# Designing a minibinder for archaeal SRP19

How does a small protein grip a surface crowded with positive charge? This site on the archaeal signal recognition particle 19 kDa protein (SRP19) mixes arginines and lysines with a glutamate and a few nonpolar side chains, spread over helices and a loop. A binder has to accommodate both kinds of chemistry at close range.

Target sequence: MKKRIGKIIYPIYLDSKVSRSRGRRVPISLAAPNLRLDELINALAALDLKYNVEANSSHPASVYHSKGRVIVEYPGKKNELLKLIAKKVRELRAKRGKGS

Starting binder, 71 residues: WFDSLMRLISYSDDSELYAAEANRLRRELDEAIERGDERAIREKTEDLEMVREFAEDDYREAMAAELAANQ

Predicted complex (target, then binder):
């Protein structure tokens, strides 16, 4: 029987517009405003991590935010994964801001 | 308390980001306490605890790397 071994990551975990009580899981200084699911996916791909997307699964507090989640195959700690994703999102956003 | 947090932060590669956030949260927490704003006190305390959690993880990773390098 297959057990789920991945880390579940919601976009709301990394959103600086979200309070800790509403679901943010990183310090605001690492987070990014209004993080979208596609940005989360792009960051995972850029990190060369294996993941599965569950577009219909939403965090309970995310009624007014981006829907969906990813299941990431990551052997380390979840906070380490969150930090890697958060920093990659900021890097990718900076590149897109320069592209115009 | 706060001094121990700041020392812990100093071990992190992200120490500048964490220190700025911790200093801001300390000021906001002190203001919330002065005005008796229990919701703000809880929220700022939770945010400080999150910074400590990430700094603790960074410290443990640094210590593990030092031990591995010395093997």
């Amino acid at each position: 029987m297959k057990k789920r071994i991945g880390k579940i990551i919601y976009p709301i975990y990394l959103d600086s517009k979200v309070s800790r009580s509403r679901g943010r899981r990183v310090p605001i200084s690492l987070a990014a405003p209004n993080l979208r699911l596609d940005e989360l996916i792009n960051a995972l791909a850029a990190l060369d991590l294996k993941y599965n997307v569950e577009a219909n699964s939403s965090h309970p507090a995310s009624v007014y935010h981006s829907k969906g989640r990813v299941i990431v195959e990551y052997p380390g700690k979840k906070n380490e994964l969150l930090k890697l994703i958060a920093k990659k999102v900021r890097e990718l956003r900076a590149k897109r801001g320069k592209g115009s | 308390w706060f001094d121990s947090l700041m020392r812990l932060i100093s071990y992190s590669d992200d120490s500048e980001l964490y220190a700025a956030e911790a200093n801001r949260l300390r000021r906001e927490l002190d203001e919330a306490i002065e005005r008796g704003d229990e919701r703000a006190i809880r929220e700022k305390t939770e945010d400080l605890e999150m910074v400590r959690e990430f700094a603790e993880d960074d410290y443990r990773e640094a210590m593990a790397a030092e031990l591995a390098a010395n093997q």

All structures and binding effects described here are predicted by computation, not measured in a laboratory. Each variant adds mutations to the incumbent, the best design so far, and is compared with it.

## 1. What do F54A and R60K do in helix 3?

Result: The variant scores far below the incumbent and has no reliable predicted pose. Binder Phe54 normally lies against target Arg25, Val26, Pro27, Leu30 and Asn79, a surface alanine is too small to cover. R60K keeps a positive charge near target Lys77. Losing the ring is the likelier cause, though the mutations are not separated.

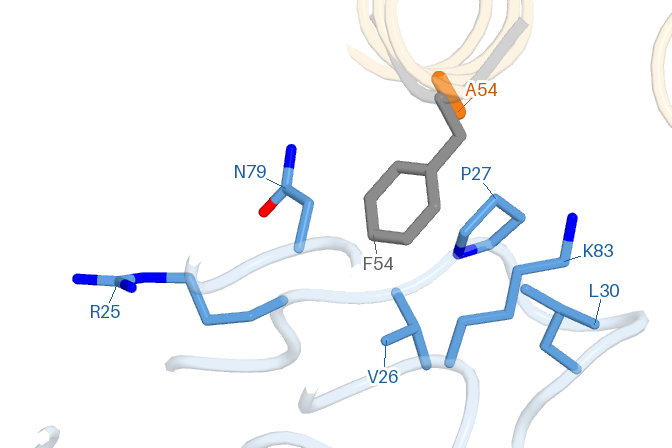
F54A laid onto the incumbent's pose near target Val26, Pro27 and Leu30, with the old side chain gray, the new one orange and target residues blue. The close-ups each come from a single predicted structure, whose polar contacts are dashed; the description keeps to bonds found in a majority of the models.

## 2. How does D47W fare in helix 3?

Result: This mutation is computed to be strongly unfavorable, leaving the binder's placement uncertain. Binder Asp47 forms a salt bridge with target Arg24. Tryptophan removes the charge and adds bulk, and either could be responsible.

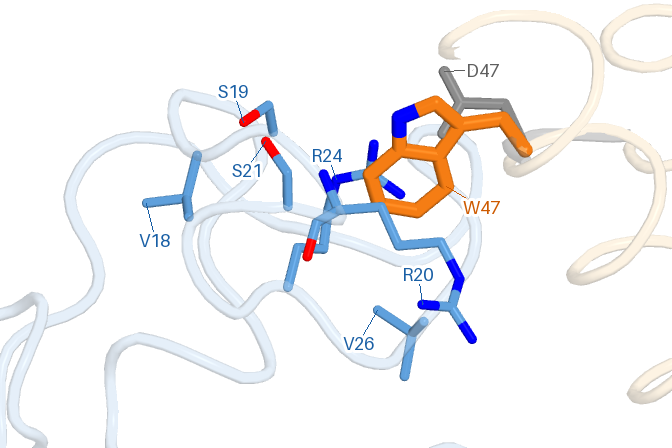
D47W overlaid on the incumbent's pose, with target Arg20, Arg24 and Val26.

## 3. What about Y18L with N23Y in helix 2?

Result: The pair scores far below the incumbent, and no dependable complex emerges. Binder Tyr18 rests on target Leu30, while binder Asn23 has no consistent partner. Leucine could in principle also pack there, so the contacts do not explain the loss.

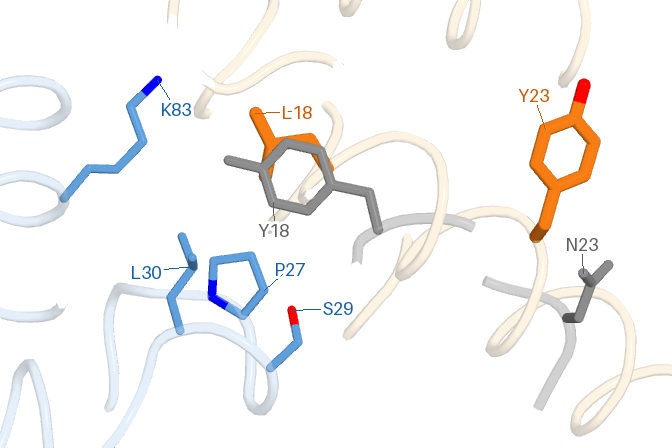
Y18L and N23Y, with target Pro27, Ser29, Leu30 and Lys83.

## 4. What does Y18E do in helix 2?

Result: The computed effect is very unfavorable, with no trustworthy pose. Glutamate brings a charge to where the binder's tyrosine meets target Leu30. Shielding a carboxylate from water against a nonpolar side chain is probably costly.

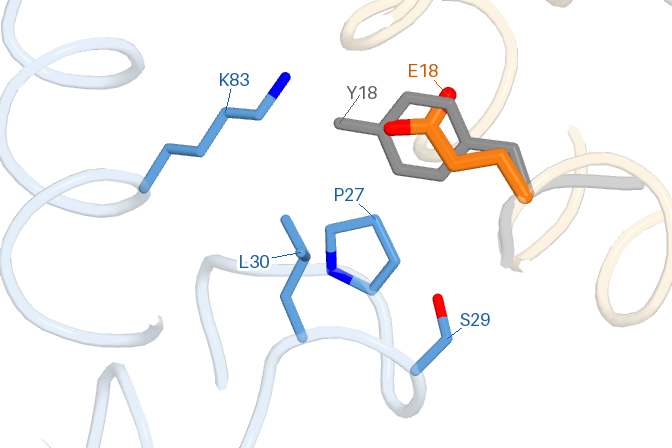
Y18E superimposed on the incumbent's pose, near target Pro27 and Leu30.

## 5. How do D57M and E61K fare in helix 3?

Result: This variant scores above the incumbent and replaces it. Binder Asp57 gives up a salt bridge with target Lys77 and a hydrogen bond to Asn79, and Met57 instead lies along target Asn79, Glu80 and Lys83. Binder Glu61 sat near the like-charged target Glu80, whereas Lys61 forms a salt bridge with it.

Elsewhere, binder Phe54 gains contact with target Lys83, and binder Glu53 loses its hydrogen bond to Asn79. Added packing and relieved repulsion may both help, but neither mutation is tested alone.

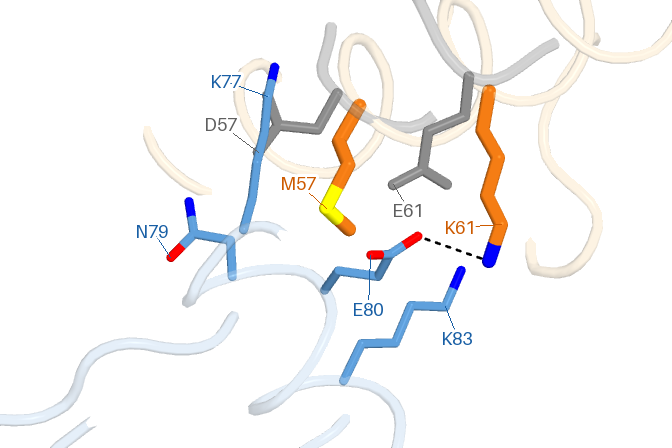
D57M and E61K, with target Lys77, Asn79, Glu80 and Lys83.

## 6. What follows from E21H in helix 2 and D47F in helix 3?

Result: Together they score far below the incumbent, without a credible binding arrangement. Binder Glu21 packs against target Pro27, Ile28 and Ser29, and hydrogen bonds to the Ile28 and Ser29 backbone and the Ser29 side chain. Histidine is unlikely to reproduce that network, and Phe47 cannot keep the salt bridge to target Arg24. Either loss could suffice.

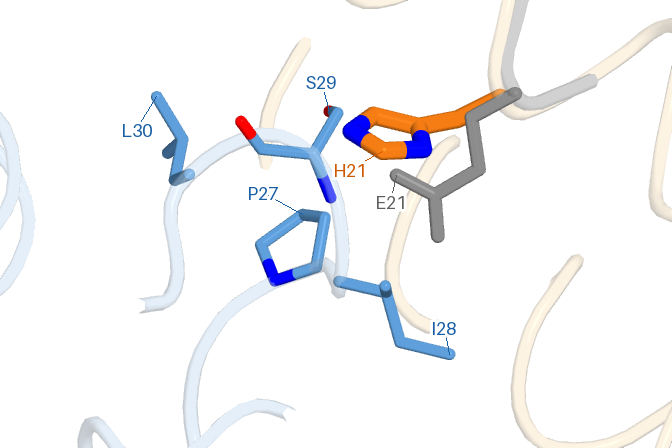
E21H laid onto the incumbent's pose, beside target Pro27, Ile28 and Ser29.

## 7. What happens with E46D and M57H in helix 3?

Result: The combination is computed to be highly unfavorable, and its pose is unresolved. Binder Glu46 only grazes target Arg20, while Met57 runs along target Asn79, Glu80 and Lys83. A rigid, polar histidine may follow that surface less well than a flexible methionine, although the shorter Asp46 could contribute.

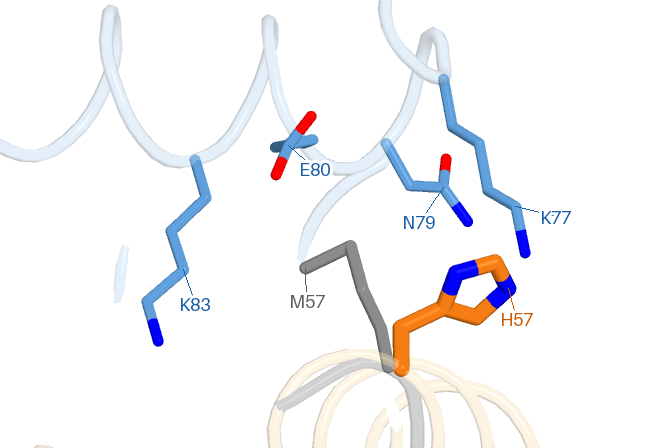
M57H overlaid on the incumbent's pose, with target Asn79, Glu80 and Lys83.

## 8. How does V51W fare in helix 3?

Result: Tryptophan scores far below valine and yields no convincing pose. Binder Val51 sits against target Pro27, which binder Glu21, Met50 and Phe54 also touch. Such a crowded spot probably lacks room for a large ring system.

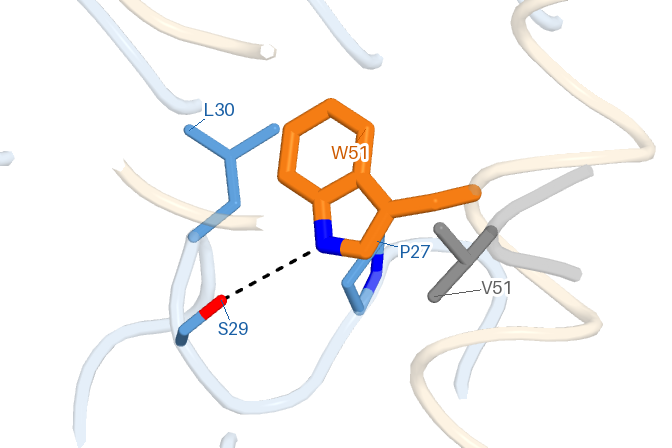
V51W, with target Pro27, Ser29 and Leu30.

## 9. What does F54W do in helix 3?

Result: The variant scores below the incumbent. Binder Trp54 keeps phenylalanine's contacts with target Val26, Pro27, Leu30, Asn79 and Lys83, and also packs against Arg25 and hydrogen bonds to its backbone. However, binder Val51 loses touch with target Pro27, Met57 with Glu80, and Asp14 no longer packs against Lys87. The larger ring seems to gain contacts at its neighbors' expense.

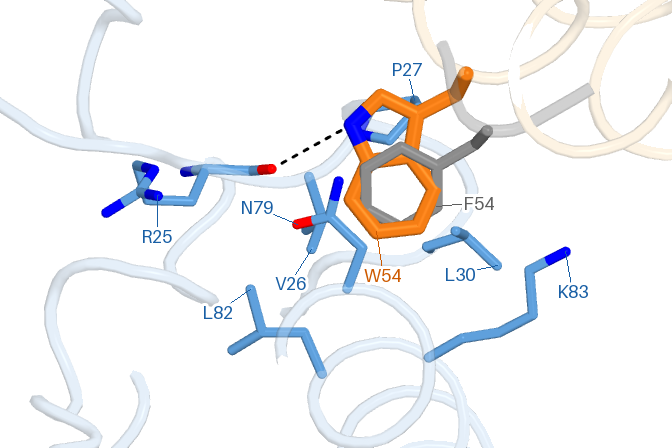
F54W among target Arg25, Val26, Pro27, Leu30, Asn79 and Lys83.

## 10. What is the effect of M50K in helix 3?

Result: Lysine is computed to be very unfavorable, and the binder cannot be placed reliably. Binder Met50 lies against target Arg20, Arg25, Val26 and Pro27. A positive charge among those arginines is probably repelled.

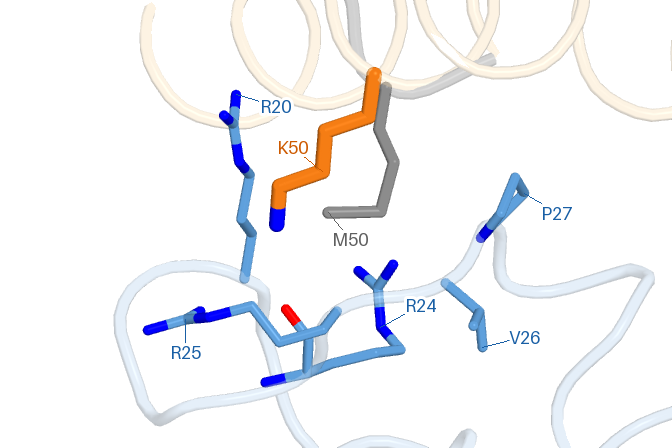
M50K superimposed on the incumbent's pose, near target Arg20, Arg25, Val26 and Pro27.

## 11. How do D14E in a loop and M50T in helix 3 fare?

Result: The pair is computed to be favorable, and the variant becomes the incumbent. Binder Asp14 formed salt bridges with target Lys83 and Lys87. The longer Glu14 bridges to Lys87 and Arg90 instead, and packs against Leu30, Lys83 and Lys87. Binder Thr50 gives up methionine's contact with target Arg25, keeps Arg20, Val26 and Pro27, and adds a hydrogen bond to Arg20.

Binder Asp13 also gains a salt bridge with target Lys87 and binder Glu46 settles against Arg20, while binder Tyr18 loses a hydrogen bond to Lys83. Greater reach at 14 and a compact polar group at 50 are both plausible benefits, and their shares are unknown.

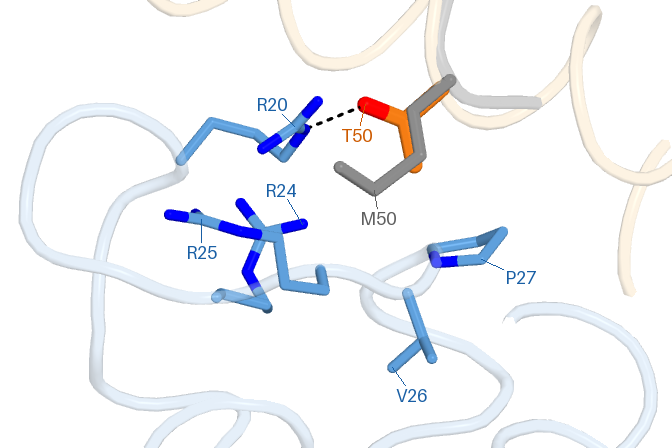
M50T, with target Arg20, Arg25, Val26 and Pro27.

## 12. What does Y18L do by itself in helix 2?

Result: It scores above the incumbent and is carried forward. Binder Leu18 touches target Pro27 as well as tyrosine's partner, Leu30. The backbone of binder Leu17 gains a hydrogen bond to target Ser29, and binder Asp58 packs against Lys83. Packing is lost between binder Glu14 and target Lys87, Glu46 and Arg20, and Phe54 and Leu30.

The smaller side chain may let helix 2 sit more snugly. The loss in variant 3 could therefore reflect N23Y, or the different incumbent at that stage.

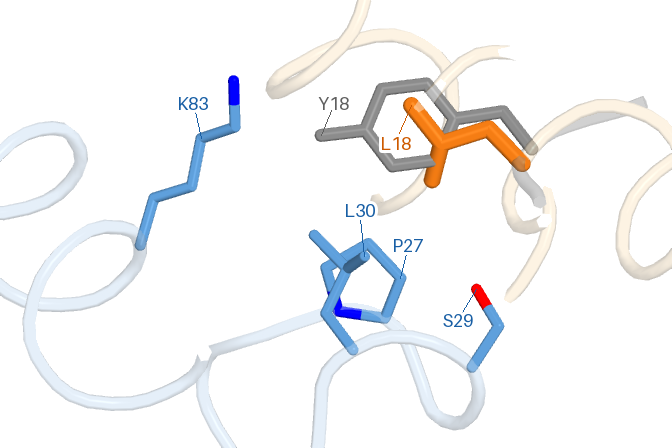
Y18L, with target Pro27, Ser29, Leu30 and Lys83.

## 13. What comes of L17D in helix 2 and M57E in helix 3?

Result: This variant scores far below the incumbent, with no well-defined pose. Binder Leu17 covers target Leu30 and hydrogen bonds through its backbone to Ser29, while Met57 packs against target Asn79, Glu80 and Lys83. The mutations put negative charges beside nonpolar Leu30 and acidic Glu80, and either mismatch may be responsible.

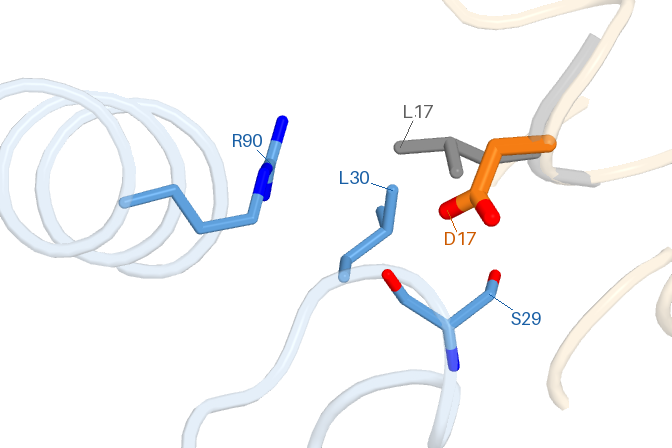
L17D laid onto the incumbent's pose, near target Ser29, Leu30 and Arg90.

## 14. How does T50Y fare in helix 3?

Result: The computed effect is strongly unfavorable. Binder Tyr50 keeps threonine's packing against target Arg20, Val26 and Pro27, adds Arg25, and trades the hydrogen bond to Arg20 for one to the Arg25 backbone. Binder Glu46 gains a salt bridge with target Arg20, Glu14 packs against Lys87, and Leu17 against Arg90. These contacts do not explain so large a drop, though the ring's bulk may strain the fit.

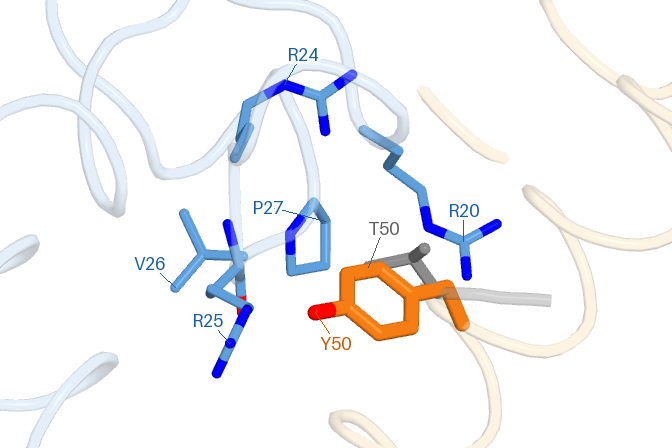
T50Y, with target Arg20, Arg25, Val26 and Pro27.

## 15. What about R24F in helix 2 with E53Q in helix 3?

Result: The pair scores far below the incumbent, and its position on the target is uncertain. Binder Arg24 only brushes target Ile28, as binder Glu53 does target Asn79. Such faint contacts leave the size of the loss unexplained.

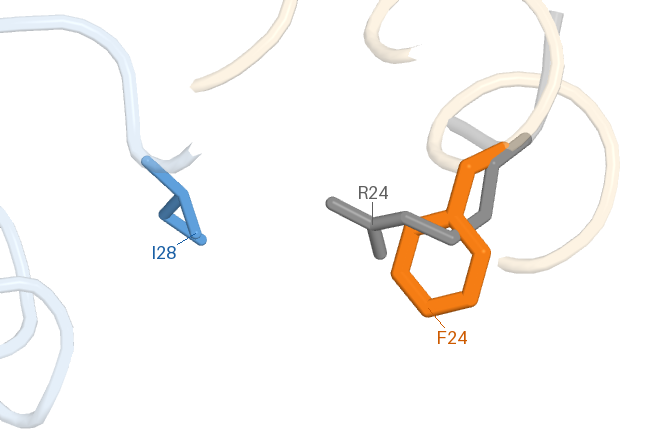
R24F overlaid on the incumbent's pose, beside target Ile28.

## 16. What happens with L18E in helix 2 and F54I in helix 3?

Result: These mutations are computed to be highly unfavorable and give no reliable complex. Glutamate replaces the binder leucine that covers target Pro27 and Leu30, echoing variant 4. Branched isoleucine may also fit poorly where the flat Phe54 ring meets target Val26, Pro27, Asn79 and Lys83, but its own effect is not isolated.

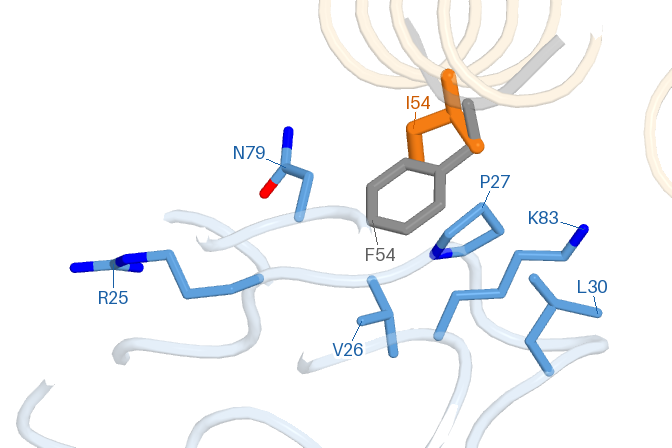
F54I superimposed on the incumbent's pose, among target Val26, Pro27, Asn79 and Lys83.

## What the target wants from a binder

The best design is variant 12, which carries D14E, Y18L, M50T, D57M and E61K. It scores far above the starting binder, and its interface is predicted with confidence.

Final sequence: WFDSLMRLISYSDESELLAAEANRLRRELDEAIERGDERAIREKTEDLETVREFAEMDYRKAMAAELAANQ

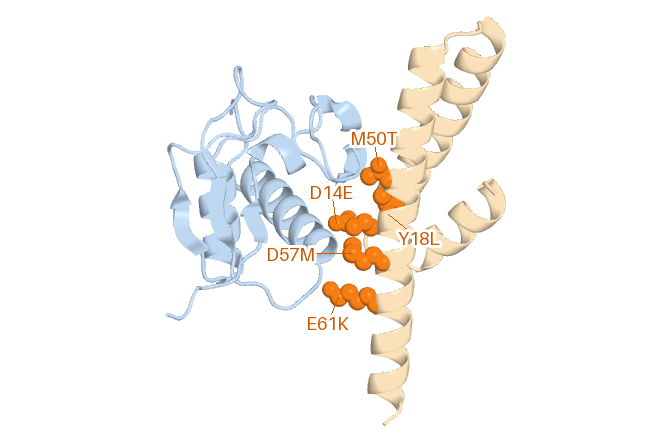
The whole final complex, with the target pale blue, the binder pale orange and side chains that differ from the start as orange spheres.

The predictions favor a closely fitted, largely nonpolar center. Binder Leu17, Leu18, Val51 and Phe54 together cover target Val26, Pro27 and Leu30, and flexible Met57 extends the packing along target Asn79, Glu80 and Lys83. Binder Glu21 hydrogen bonds to target Ile28 and Ser29, and compact Thr50 to target Arg20.

Around that center, they favor complementary charges. Binder Asp13 pairs with target Lys83 and Lys87, Glu14 with Arg90, Asp47 with Arg24, Asp58 with Lys83, and Lys61 with Glu80. Several of these preferences rest on paired mutations, so their individual worth is uncertain.

The predictions disfavor glutamate at binder position 18, lysine or tyrosine at 50, and tryptophan at 47, 51 or 54. Variants that shrink Phe54 also fare poorly, though each carries another mutation. On this surface, matching size and charge appears to matter more than adding contacts.